# Minibinder variants against an Acrocarpospora DUF305 protein

A lone tryptophan marks the binding site on this DUF305 domain-containing protein from Acrocarpospora, where two helical stretches lie beside a loop rich in aspartate. The starting binder was a 73-residue minibinder with three helices. All structures and binding effects described here were predicted by computation, and none was measured.

Target: MRRAAIAVILSVLVAGCAKPDPPAAAEPVVSSTFNATDVAWLQLLIPMTEQALALLGSAPQRTSNAQVIQLAATMNGEHTAQLTQLRELLRRAGVPETDIHDGHDLPGIVTPDDLLIVNKTTGATFDRLFAEHVSDYLRQSVLVAKGEQTSGADRETKAFAVTMAKARTDELAELTKNGWL

Starting design: SKESRFESIFNFYLKQALIGVKELAAKGGDTDEFKKQIAEVEKMKDEAKTAEEVQKAFSKAGRLYQRILKALQ

Structure prediction before any mutation:
């Protein structure tokens, strides 16, 4: 039960170039650049982002507010791309993505119970609950990204945490400008 | 595994909480209550036997980290 183990997979950095067969073609070592913080951050952000995408996808069926629909569509596109990158980084770390549960009550997670409640609402009630959950998600994802920047080891993962946090901070600012916060 | 993932994330929150307490102490802030709360959360995790109890410890670790970061602002 006590597995603090970070699966480390030695990998060759195949630069996508047609390189010759090198005499000492090294095993991939990408996973050796990852530490426990990198892996934990990825394992936290993946379900957090997946659950938020479920909420974002529900907006066109629950509201006719064009600003909500447009924000949800824009975020859905960006956060889908971010999720793809998060999964790729976790794969490079050598950690299999296990699809088990999503229902943990962590800061910033849109739980299945949250989705059930929000998806029983429409119009202005939906818009308010949507904005509350989206802002909590964005805020917490930016906050935990600081932990990755501070304590992570993998340069690409840390750089992505910076880029993702900037993008999500800008989305928080949009919510505030639209008067939803 | 699922258990490994939760332990990984729990340890992330504890590590960041301890870093935050160290920063708070360096600024002359009061850390005594946060240190007690860290010990309580560690005990909750060590004593947890059900998925629900693991979830509670996990949730409290995340909320403790938030409170420490708020205190640093």
């Amino acid at each position: 039960m006590r597995r603090a183990a970070i699966a480390v997979i030695l990998s060759v950095l195949v630069a996508g170039c047609a390189k010759p067969d090198p005499p000492a073609a090294a095993e991939p070592v990408v996973s050796s650049t990852f530490n426990a913080t990198d892996v934990a951050w990825l394992q936290l952000l993946i379900p957090m982002t997946e659950q938020a995408l479920a909420l974002l996808g529900s907006a066109p069926q629950r509201t006719s507010n064009a600003q909500v629909i447009q924000l949800a569509a824009t975020m859905n596109g960006e956060h889908t791309a971010q999720l793809t990158q998060l999964r790729e980084l976790l794969r490079r770390a050598g950690v299999p993505e296990t699809d088990i549960h999503d229902g943990h009550d962590l800061p910033g997670i849109v739980t299945p119970d949250d989705l059930l409640i929000v998806n029983k609402t429409t119009g202005a009630t939906f818009d308010r609950l949507f904005a509350e959950h989206v802002s909590d998600y964005l805020r917490q994802s930016v906050l935990v990204a600081k932990g990755e920047q501070t304590s992570g080891a993998d340069r690409e993962t840390k750089a992505f945490a910076v880029t993702m946090a900037k993008a999500r901070t800008d989305e928080l600012a949009e919510l505030t400008k639209n008067g939803w916060l | 595994s699922k258990e490994s993932r939760f332990e990984s994330i729990f340890n992330f929150y504890l590590k960041q909480a301890l870093i935050g307490v160290k920063e708070l102490a360096a600024k002359g802030g009061d850390t005594d209550e946060f240190k007690k709360q860290i010990a309580e959360v560690e005990k909750m995790k060590d004593e947890a036997k059900t998925a629900e109890e693991v979830q509670k410890a996990f949730s409290k670790a995340g909320r403790l980290y938030q409170r420490i970061l708020k205190a640093l602002q």

Variant 1. R5Y, in helix 1, scored far above the starting design and was carried forward. The arginine had rested against target Q43. The tyrosine kept that contact, hydrogen-bonded to the Q43 backbone and to target H104, and lay against both I100 and H104 in the target's loop. Binder I9 also reached target A40. Arginine may have been a poor fit between helix and loop, although this comparison alone did not show that a ring was needed.

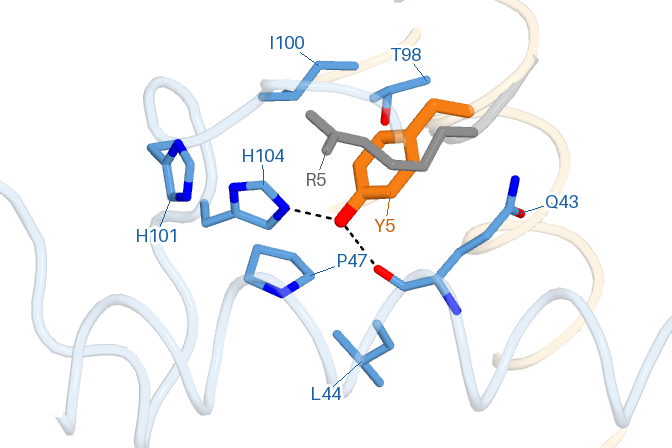
R5Y, with the old side chain gray, the new one orange, and target residues including Q43, I100 and H104 blue. In every panel, a dashed line is a polar contact in that particular model; the description keeps to bonds found in a majority of the models.

Variant 2. S4E, in helix 1, scored level with the best design so far and was not kept. Neither serine nor glutamate made a lasting contact with the target, so the added charge had no evident partner.

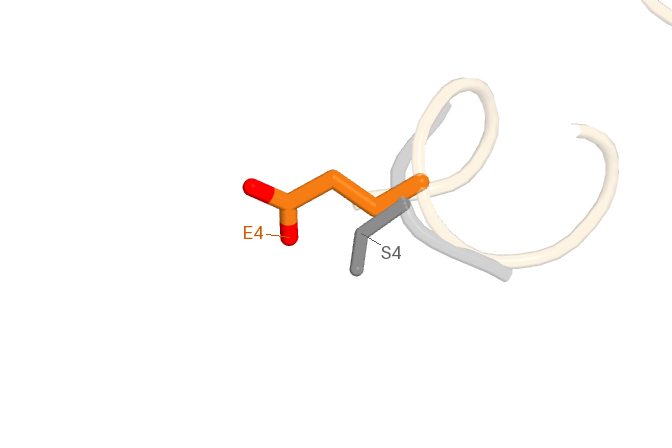
S4E, with no target residue near enough to draw.

Variant 3. S4E, D32E and L69D together gave a better predicted binder, and all three were carried forward. Positions 4 and 32, in helices 1 and 2, stayed clear of the target. In helix 3, the aspartate preserved the leucine's contact with target L143 and added a salt bridge to target K146. That charge pair is the likeliest source of the gain, but L69D was not tested alone. Binder Y5 meanwhile lost its contacts with target H104.

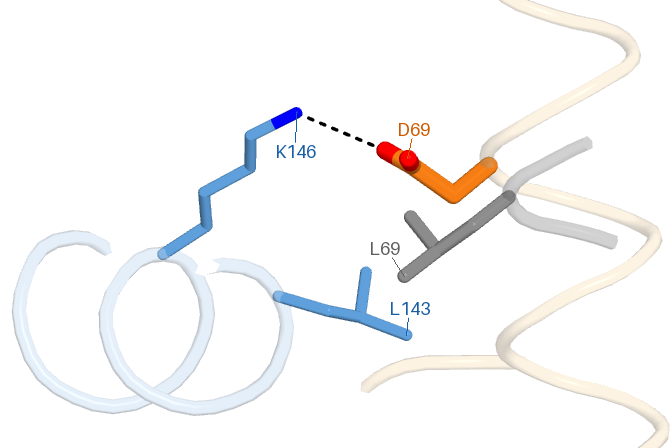
L69D beside target L143 and K146.

Variant 4. K15A, in helix 1, made no appreciable difference, and the lysine stayed. It had leaned on target S151, which alanine no longer reached, suggesting that this contact contributed little.

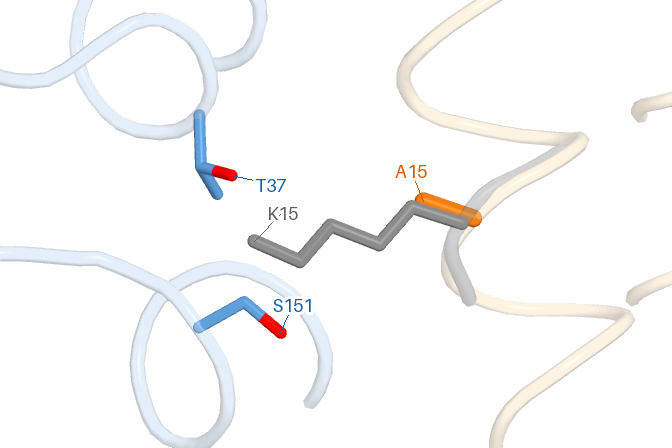
K15A beside target T37 and S151.

Variant 5. With Q16M, in helix 1, the design scored about the same, and the edit was dropped. Methionine covered target G147 as glutamine had, but lacked the amide that hydrogen-bonded to target S151. A new hydrogen bond from binder K15 to target T37 may have offset the loss.

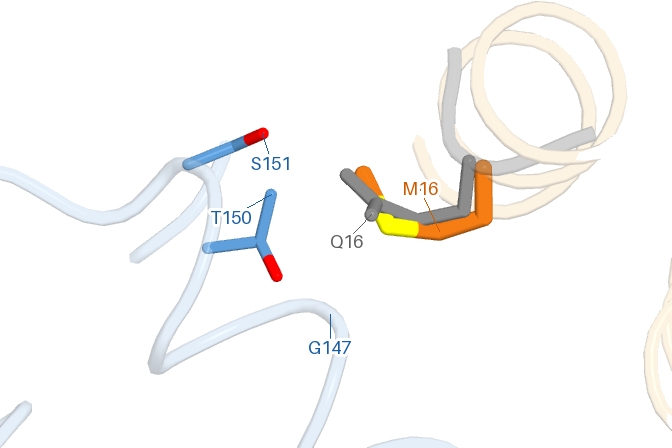
Q16M beside target G147, T150 and S151.

Variant 6. Combining F12A, E52L and Q66A produced a far poorer predicted binder, which was set aside. In helix 1, the F12 ring had nestled among target T37, A40, W41, V144 and G147. In helix 3, Q66 had hydrogen-bonded to target Q140 and touched L143, while E52 had no regular partner. The variant could not be placed reliably on the target, so its contacts were unknown. Removing a ring that bridged both target helices plausibly cost the most, though the other edits may have contributed.

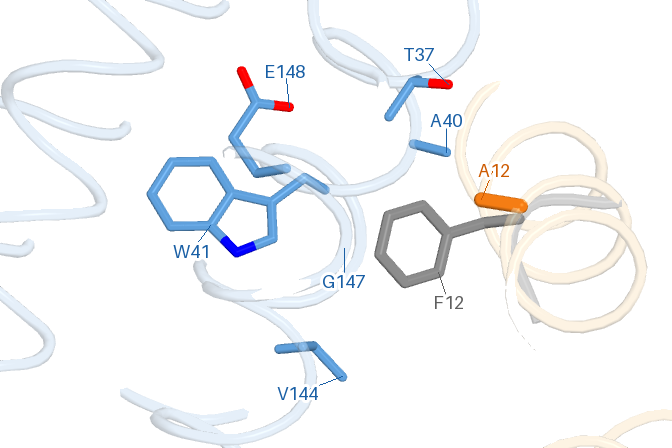
F12A, laid onto the earlier design's pose, among target T37, A40, W41, V144 and G147.

Variant 7. Y5I, Y13F and K45M scored below the best design so far and were not kept. Isoleucine retained the contacts with target Q43, T98 and I100 but lost the hydrogen bond to the Q43 backbone. Further along helix 1, removing the Y13 hydroxyl ended a hydrogen bond to target Q140, and the ring exchanged target V144 for L106 while staying on L44. Position 45, in helix 2, lay outside the interface. Either lost hydrogen bond could have mattered, as the edits were not separated.

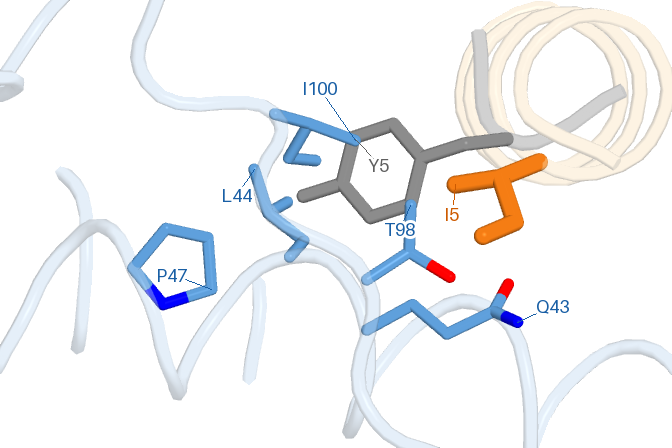
Y5I beside target Q43, T98 and I100.

Variant 8. Q73S, at the binder's C-terminus, left the prediction essentially unchanged and was dropped. Glutamine had only grazed target K146, so little was apparently lost when the shorter serine fell out of reach.

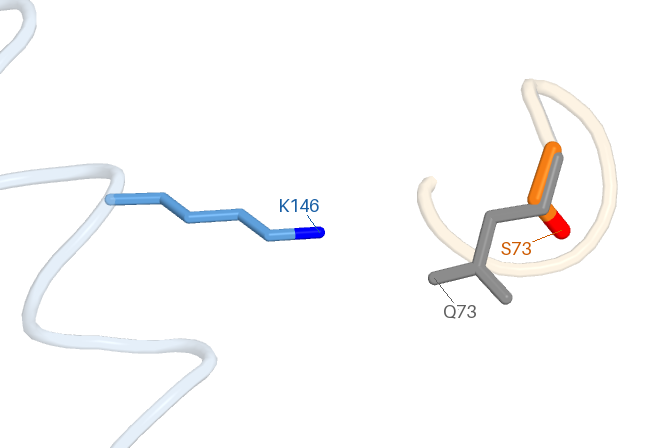
Q73S near target K146.

Variant 9. The variant carrying S8P, F12L and S59R scored far below the best design so far and was discarded. Proline touched target A40 but gave up the serine's hydrogen bond to Q43, and it tends to distort helices. Leucine kept only target A40 from the phenylalanine's pocket. In helix 3, arginine replaced a hydrogen bond to the backbone of target D105 with a salt bridge to that residue. Binder Y13 also lost hold of target Q140 and V144. An underfilled pocket and a disturbed helix 1 were both plausible causes.

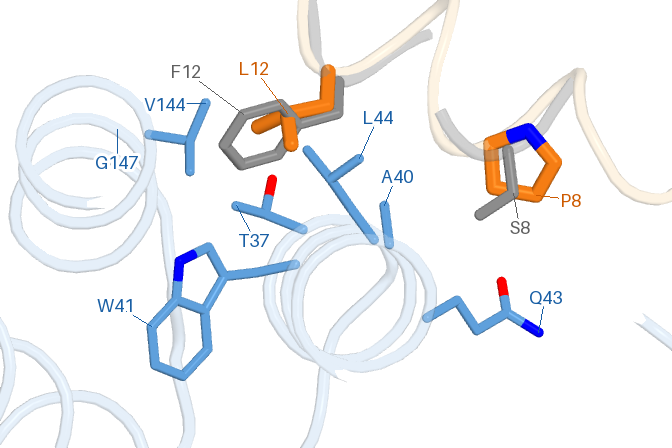
F12L and S8P among target T37, A40, W41, Q43 and V144.

Variant 10. Y5E, I19A and Y65L yielded a comparable predicted binder and were not adopted. Glutamate hydrogen-bonded to target T98 but let go of Q43 and I100. Alanine, in helix 1, lost the isoleucine's contact with target T150. Leucine, in helix 3, still touched target L143, without the tyrosine's backbone hydrogen bond there or its contact with V144. The contacts did not explain why these losses cost so little.

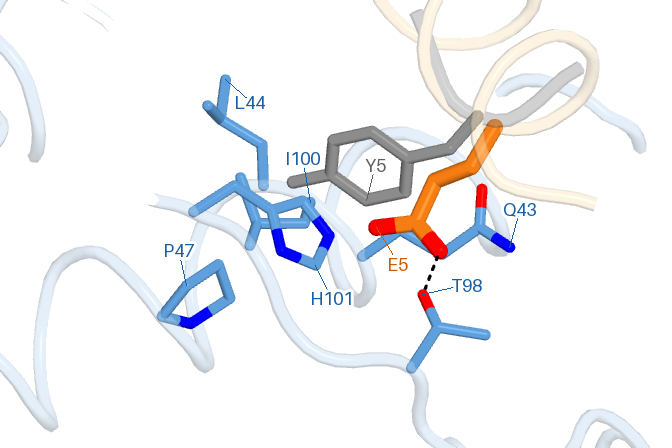
Y5E beside target Q43, T98, I100 and H101.

Variant 11. Y65L alone scored on a par with the best design so far, and the tyrosine remained. The hydrogen bond to the backbone of target L143 and the contact with V144 again disappeared. A nonpolar side chain against L143 seemed sufficient here.

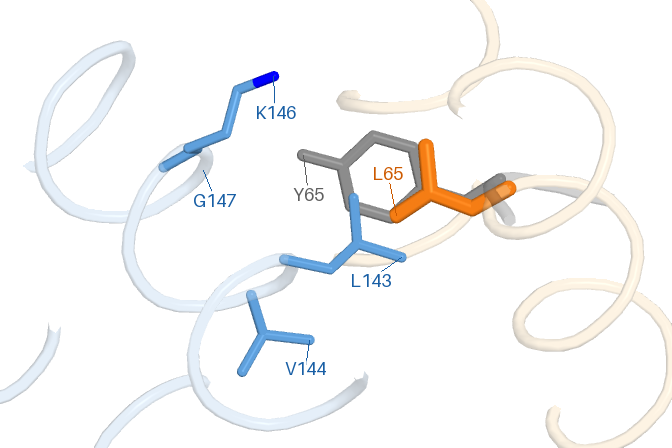
Y65L beside target L143, V144, K146 and G147.

Variant 12. F12I made a far poorer predicted binder and was rejected. Isoleucine touched only target T37, losing A40, W41, V144 and G147, and binder Y5 and S8 both lost their hydrogen bonds to target Q43. New bonds from binder K15 and Q16 to target S151 and T150 did not compensate. This edit isolated position 12, where being hydrophobic was evidently not enough. A shorter, branched side chain probably could not span the two target helices as the flat ring had.

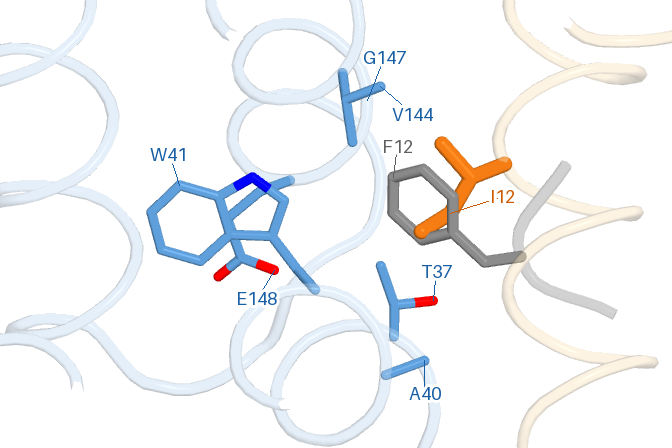
F12I among target T37, A40, W41, V144 and G147.

Variant 13. After E52S, in helix 3, the prediction hardly moved, and the edit was not retained. Neither side chain engaged the target consistently, which fitted the indifference to removing this charge.

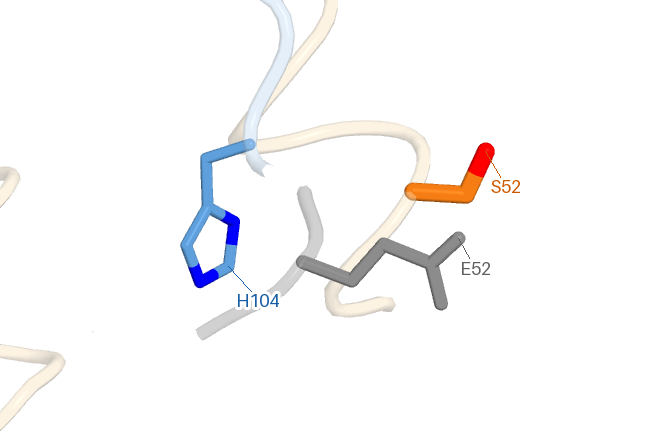
E52S near target H104.

Variant 14. Y5E by itself scored about even with the best design so far and was not kept. Glutamate lost the bond to the backbone of target Q43, but still lay against Q43 and I100 and accepted a hydrogen bond from T98. This partly polar patch apparently did not require a ring.

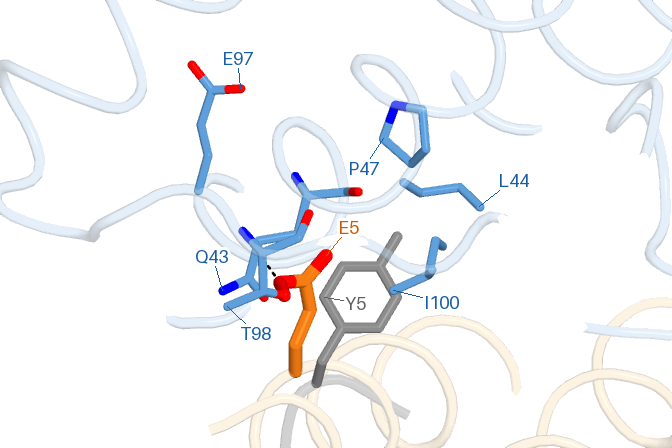
Y5E beside target Q43, E97, T98 and I100.

Variant 15. Y5K was neither a better nor a poorer predicted binder, so tyrosine stayed. Lysine touched only target T98, and binder S8 and I9 lost their contacts with target Q43. Since both charges were tolerated, positive charge alone was unlikely to explain arginine's poor showing. The contacts left the large gain in variant 1 partly unexplained, although the surrounding design had changed since then.

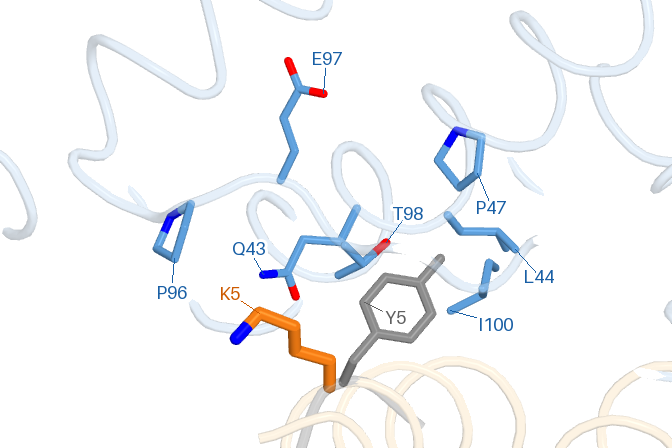
Y5K beside target Q43, E97, T98 and I100.

Variant 16. S8E brought no clear change and was dropped. The serine's hydrogen bond to target Q43 gave way to glancing contact with A40 and Q43, while binder Y65 gained a bond to the backbone of target G147. The serine's bond therefore seemed dispensable.

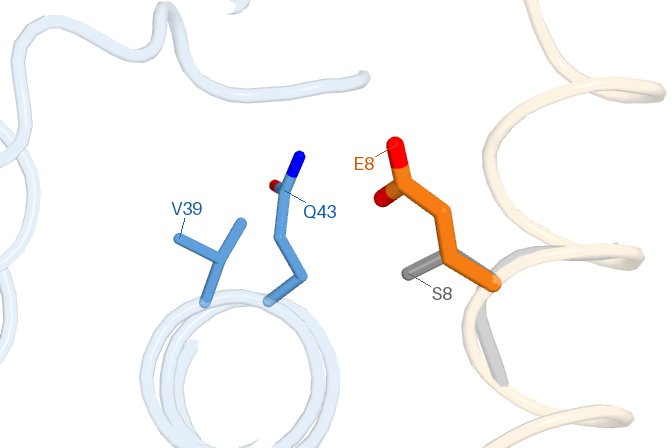
S8E near target V39 and Q43, with the old binder laid onto the new pose.

Variant 17. F58A, in helix 3, scored above the best design so far and was kept. Phenylalanine had pressed against L106 in the target's loop, which alanine merely brushed. Binder F6 now met L106 instead, and binder I9 lost contact with target A40. Removing the bulky ring may have let the loop settle against helix 1.

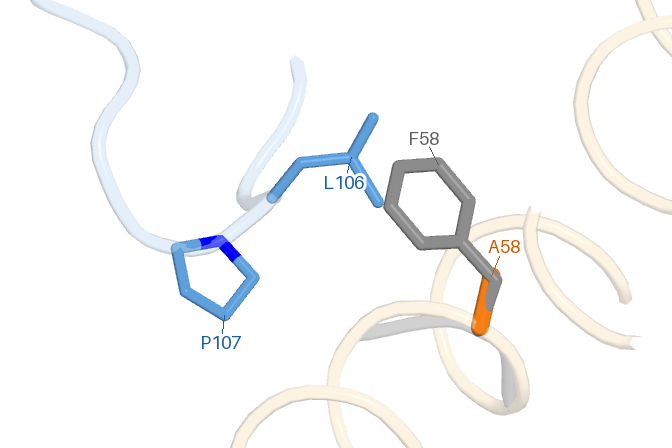
F58A beside target L106 and P107.

The best design overall was variant 17, carrying S4E, R5Y, D32E, F58A and L69D. It scored far above the start, and its interface was predicted with confidence.

Final design: SKEEYFESIFNFYLKQALIGVKELAAKGGDTEEFKKQIAEVEKMKDEAKTAEEVQKAASKAGRLYQRIDKALQ

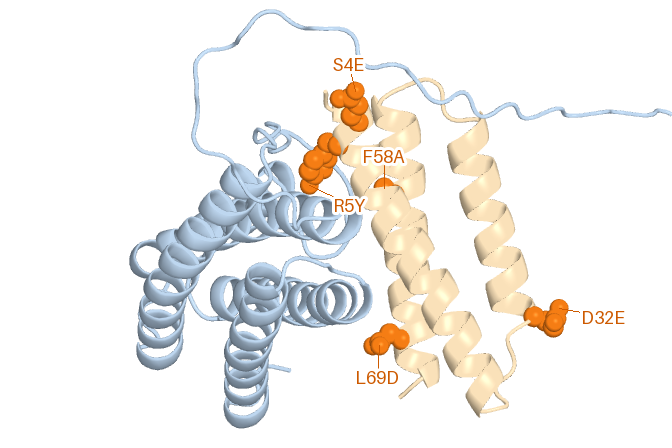
The final complex, with the target pale blue, the binder pale orange, and side chains that differ from the start as orange spheres.

Against this target, the predictions favored above all a phenylalanine at binder position 12, filling the pocket lined by target T37, A40, W41, V144 and G147. Around it, nonpolar binder F6 and I9 covered target L44, I100 and L106, while binder Y13 and Q66 hydrogen-bonded to target Q140 and binder S59 and R63 held target D105. The separate worth of those supporting contacts was not established.

At binder position 5, tyrosine was strongly preferred to arginine, though glutamate and lysine later served about as well. Helix 3 did best with a small side chain at 58 and, probably, an acid at 69 facing target K146. Binder positions 4, 8, 15, 16, 52, 65 and 73 tolerated the single edits tried. The predictions argued against smaller aliphatic side chains at 12 and, less certainly because they came with other edits, against proline at 8 and loss of the hydroxyl at 13.